# Side-chain swaps in a nanobody against Plebeiobacterium bacteriohemerythrin

Target bacteriohemerythrin: MAIIKWNESYNLNIKIIDEQHKKLVDMINEFYLEIQNKSSNELIGDLIKKMKEYISFHFKTEEELLERSGYKNLLEHKVKHKEFTDKVANLEERFLNGRMVLSFEITNFLKDWLITHIQKSDKDYVSSVLN

Starting nanobody: QVQLVESGGGSVQAGGSLRLSCAASGRSFSKYIMAWFRQAPGKERENVAVIFSDGRTTYYAESVKGRFTISRDNAKNTVYLQMNSLKPEDTAVYYCAARPPGRNFYSGDQSNYYWGQGTQVTVSS

The site is mostly helical and rich in charge. Target L75 and V79 form a small hydrophobic patch among K72, E76, K78, K80, K82 and E83. Numbering runs sequentially along each chain, not by an antibody scheme.

The starting nanobody covers the patch with CDR2 residues V50, F52 and Y59 and framework residue N47. Its R99 forms a salt bridge with target E83, and its E44 with target K72.

All structures and changes in binding here are computed, not measured. Each design makes one swap in the working design, the best sequence up to that point.

## I33R

Versus the starting nanobody, the I33R variant is predicted to be a far weaker binder. I33, in CDR1, rests against target E83, and the variant has no reliable placement. Although arginine suits glutamate in charge, it may be too long here or be repelled by the binder's R99. I33 stays.

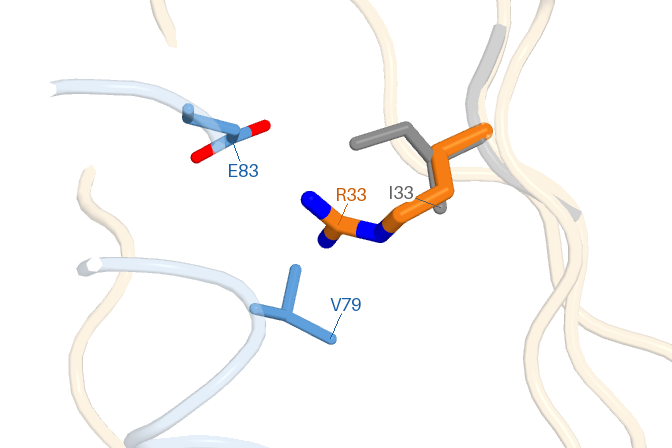
I33R overlaid on the earlier pose, with the old side chain gray, the new one orange, and target V79 and E83 blue. Throughout, dashed lines are the polar contacts of just the one model drawn; only those that persist from model to model count as bonds in the text.

## R99S

Variant R99S has far lower predicted affinity than the working design. R99, in CDR3, lies against target V79 while pairing with target E83. With serine, no convincing complex emerges, plausibly because it has neither the reach nor the charge. The swap is dropped.

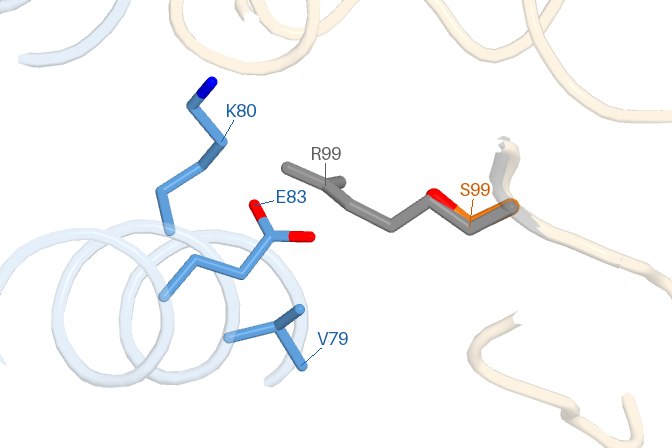
R99S overlaid on the earlier pose, with target V79, K80 and E83.

## T57W

The computed binding outcome for T57W, compared with the working design, is a large loss. T57, in CDR2, touches target K82. The variant's position on the target is uncertain, which suggests that a bulky indole does not fit where threonine does. T57 stays.

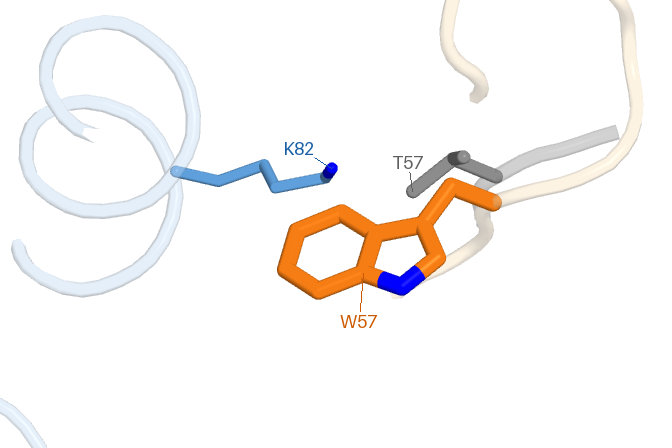
T57W beside target K82.

## R99A

For the R99A variant, predicted affinity falls far below that of the working design. Alanine, like serine, cannot replace arginine's salt bridge to target E83 and offers little surface to target V79. No dependable binding mode is found, and the swap is dropped.

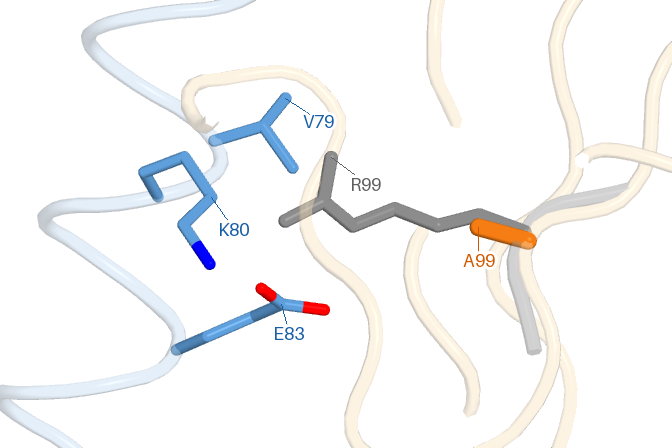
R99A overlaid on the earlier pose, with target V79, K80 and E83.

## Y59V

It would seem from the prediction that Y59V leaves affinity far lower than the working design's. The CDR2 tyrosine spans target L75, K78, V79 and K82, and valine no longer reaches K82.

Binder F52 gains contact with target E83 and binder F105 with target K80, but binder K65 comes near the like charge of target K78. Reduced coverage and repulsion may both contribute. Y59 stays.

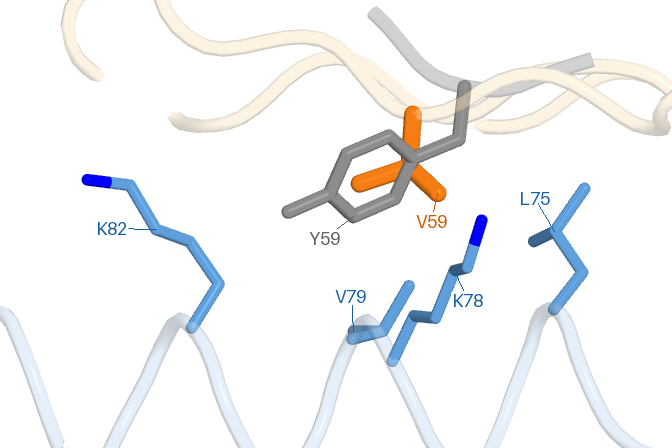
Y59V with target L75, K78, V79 and K82.

## R99K

With R99K, the nanobody is predicted to grip the target better than the working design does. Lysine keeps arginine's packing and salt bridge with target E83, gives up target V79, and the binder shifts position. Alongside the serine and alanine results, this suggests that a long, positive side chain matters, with the slimmer lysine perhaps fitting more easily. R99K joins the working design.

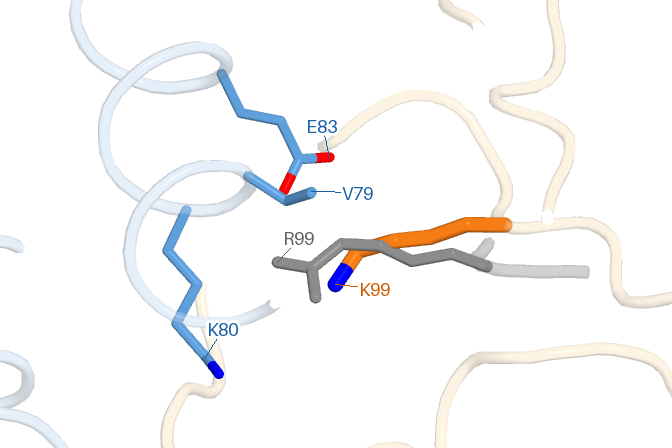
R99K with target V79, K80 and E83.

## S107Y

Versus the working design, now carrying K99, the S107Y variant is expected to be the weaker binder. Neither serine nor tyrosine at this CDR3 position holds a consistent contact with the target, while binder F37 gains one with target E76. These contacts do not explain the loss. S107 stays.

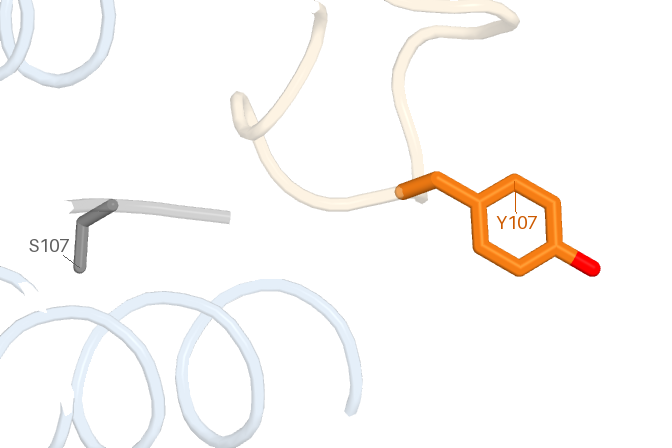
S107Y with the old binder overlaid on the new pose and no target residue near enough to draw.

## G102R

Variant G102R has predicted affinity similar to the working design's. G102, in CDR3, has no lasting target contact, and arginine only grazes target E83 and K87. Any attraction to the glutamate may be offset by the lysine. G102 stays.

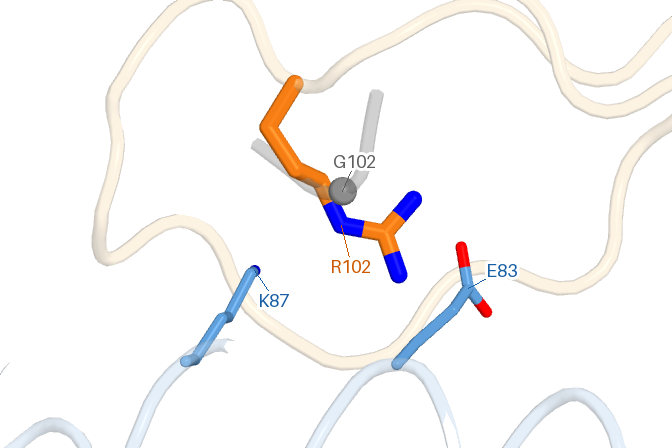
G102R near target E83 and K87.

## F52A

The computed outcome for F52A, set against the working design, is a large loss of binding. The CDR2 phenyl ring lies against target V79 and K82, and the alanine variant cannot be placed with confidence. The ring probably buries both the valine and the hydrocarbon stem of the lysine, which a methyl group cannot do. F52 stays.

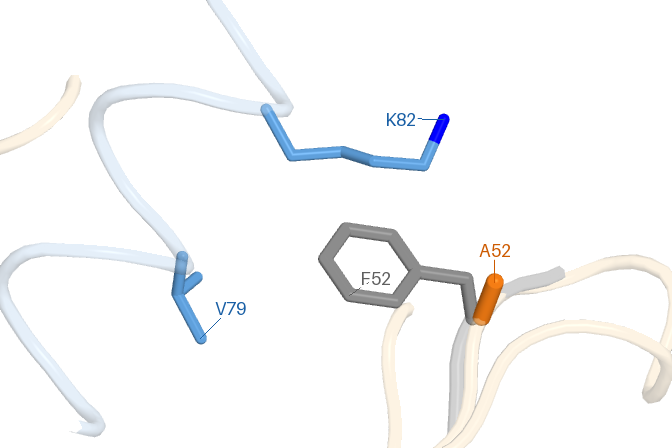
F52A overlaid on the earlier pose, with target V79 and K82.

## Q110R

For the Q110R variant, predicted affinity rises relative to the working design. Q110, in CDR3, has no regular partner on the target, whereas arginine makes a hydrogen bond to target N73 and a salt bridge with target E76. Its long, charged side chain seems well suited to this polar spot.

The binder also shifts. Its F37 meets target E76, its K99 reaches target V79, and its G102 backbone hydrogen-bonds to target E83. Binder N47 and Y113 lose hydrogen bonds to target E76, and binder F105 leaves target K87. The gain may reflect this rearrangement as well as the new ion pair. Q110R joins R99K in the working design.

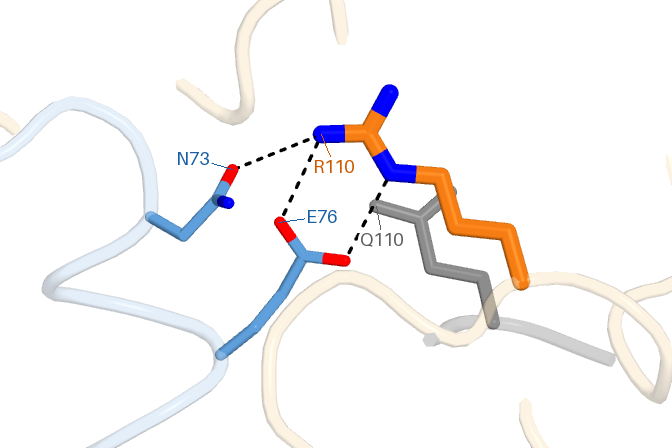
Q110R with target N73 and E76.

## F105D

It would seem that F105D leaves predicted affinity about where the working design has it. F105, in CDR3, only brushes target K80, T116 and S121. Aspartate forms a salt bridge with target K80 but sits near the negative target E83, so attraction and repulsion may cancel. Binder S107 also gains contact with target S121. F105 stays.

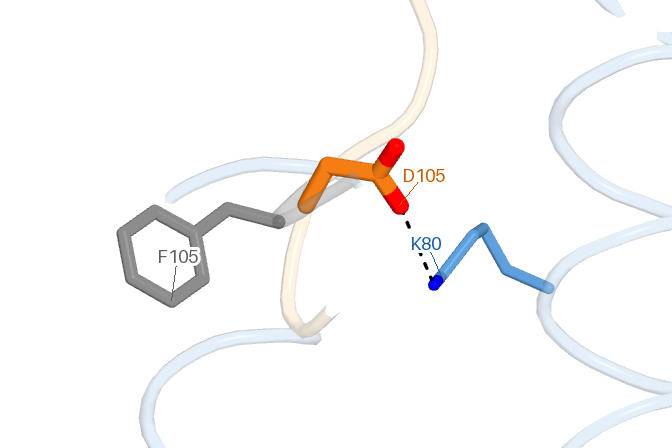
F105D beside target K80.

## F52G

With F52G, the nanobody is predicted to grip the target far worse than the working design does. Glycine removes the ring that covers target V79 and K82 and may also loosen CDR2. As with alanine, no reliable complex results, and the swap is dropped.

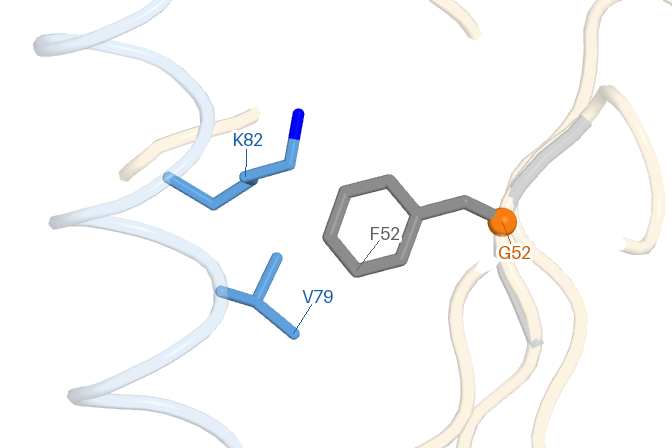
F52G overlaid on the earlier pose, with target V79 and K82.

## Y59S

Versus the working design, the Y59S variant is expected to be a much weaker binder. Y59 now lies across target L75, K78 and V79, and with serine the binding mode becomes uncertain. Both nonpolar valine and hydroxyl-bearing serine fare badly, which points to the broad ring as the useful feature. Y59 stays.

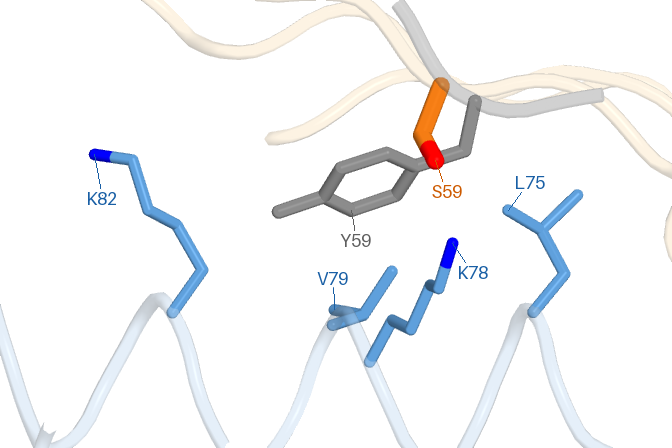
Y59S with target L75, K78, V79 and K82.

## N104D

Variant N104D has about the same predicted affinity as the working design. N104, in CDR3, has a backbone hydrogen bond with target K80, whereas aspartate merely skims target K87. The backbone bond from binder G102 to target E83 also goes, at little apparent cost. N104 stays.

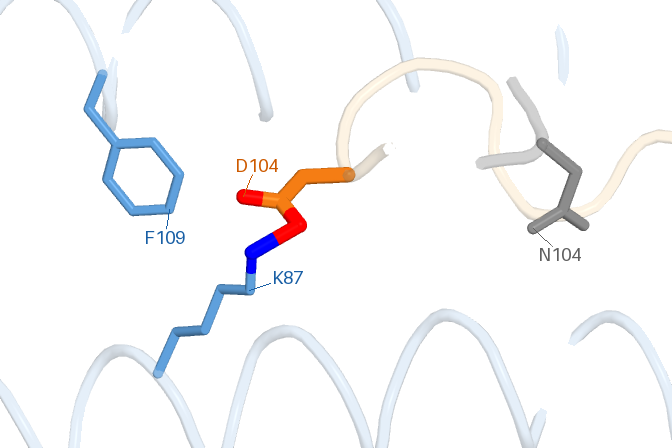
N104D with the old binder overlaid on the new pose, showing target K87 and F109.

## N104R

The computed binding outcome for N104R, compared with the working design, is a wash. Arginine likewise trades the bond with target K80 for a glancing contact with target K87. Binder G102 loses its bond to target E83, and binder V50 leaves target L75. Similar results with opposite charges suggest that this side chain matters little. The swap is dropped.

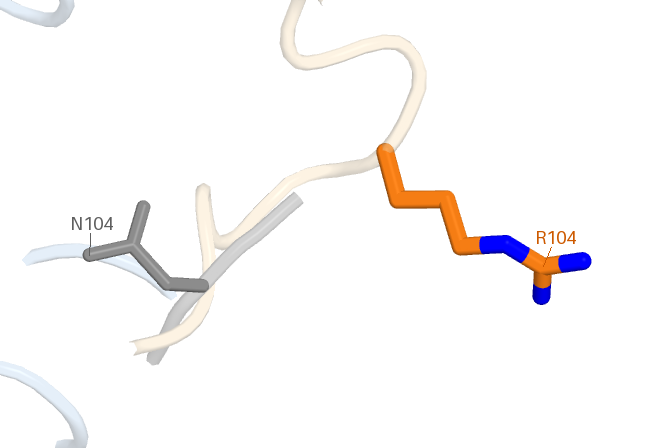
N104R with the old binder overlaid on the new pose and no target residue within drawing range.

## F52Y

For the F52Y variant, predicted affinity falls steeply relative to the working design. Tyrosine adds only a hydroxyl to the ring that meets target V79 and K82, yet the variant finds no trustworthy placement. The hydroxyl may lack room or be costly to bury. F52 stays.

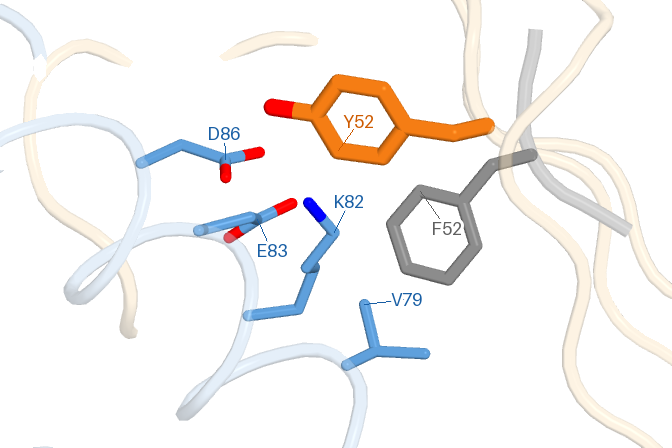
F52Y with target V79, K82, E83 and D86.

## R99K with Q110R

The best design overall carries R99K and Q110R. It is predicted to bind far better than the starting nanobody, with moderate confidence in the modelled interface.

Final nanobody: QVQLVESGGGSVQAGGSLRLSCAASGRSFSKYIMAWFRQAPGKERENVAVIFSDGRTTYYAESVKGRFTISRDNAKNTVYLQMNSLKPEDTAVYYCAAKPPGRNFYSGDRSNYYWGQGTQVTVSS

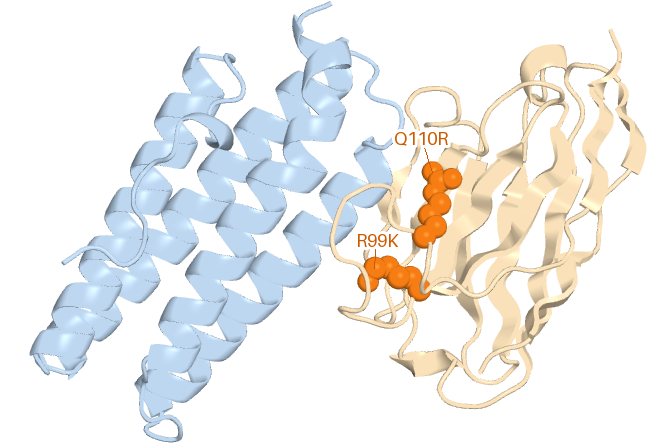
The whole final complex, with the target pale blue, the binder pale orange, and the R99K and Q110R side chains as orange spheres.

## What this target wants from a binder

The predictions favor aromatic cover for target L75, V79 and the neighboring lysines: phenylalanine at binder position 52 and tyrosine at 59, alongside V50. Around this core they favor long, positive side chains that reach target glutamates, with binder K99 paired to target E83 and binder R110 to target E76 and N73.

They argue against shrinking binder positions 52, 59 or 99, adding a hydroxyl to F52, placing arginine at 33, or introducing tryptophan at 57 or tyrosine at 107. The charges tried at binder positions 102, 104 and 105 bring no predicted gain, so a new charge seems most useful where it has room, reaches an opposite charge and stays clear of like ones.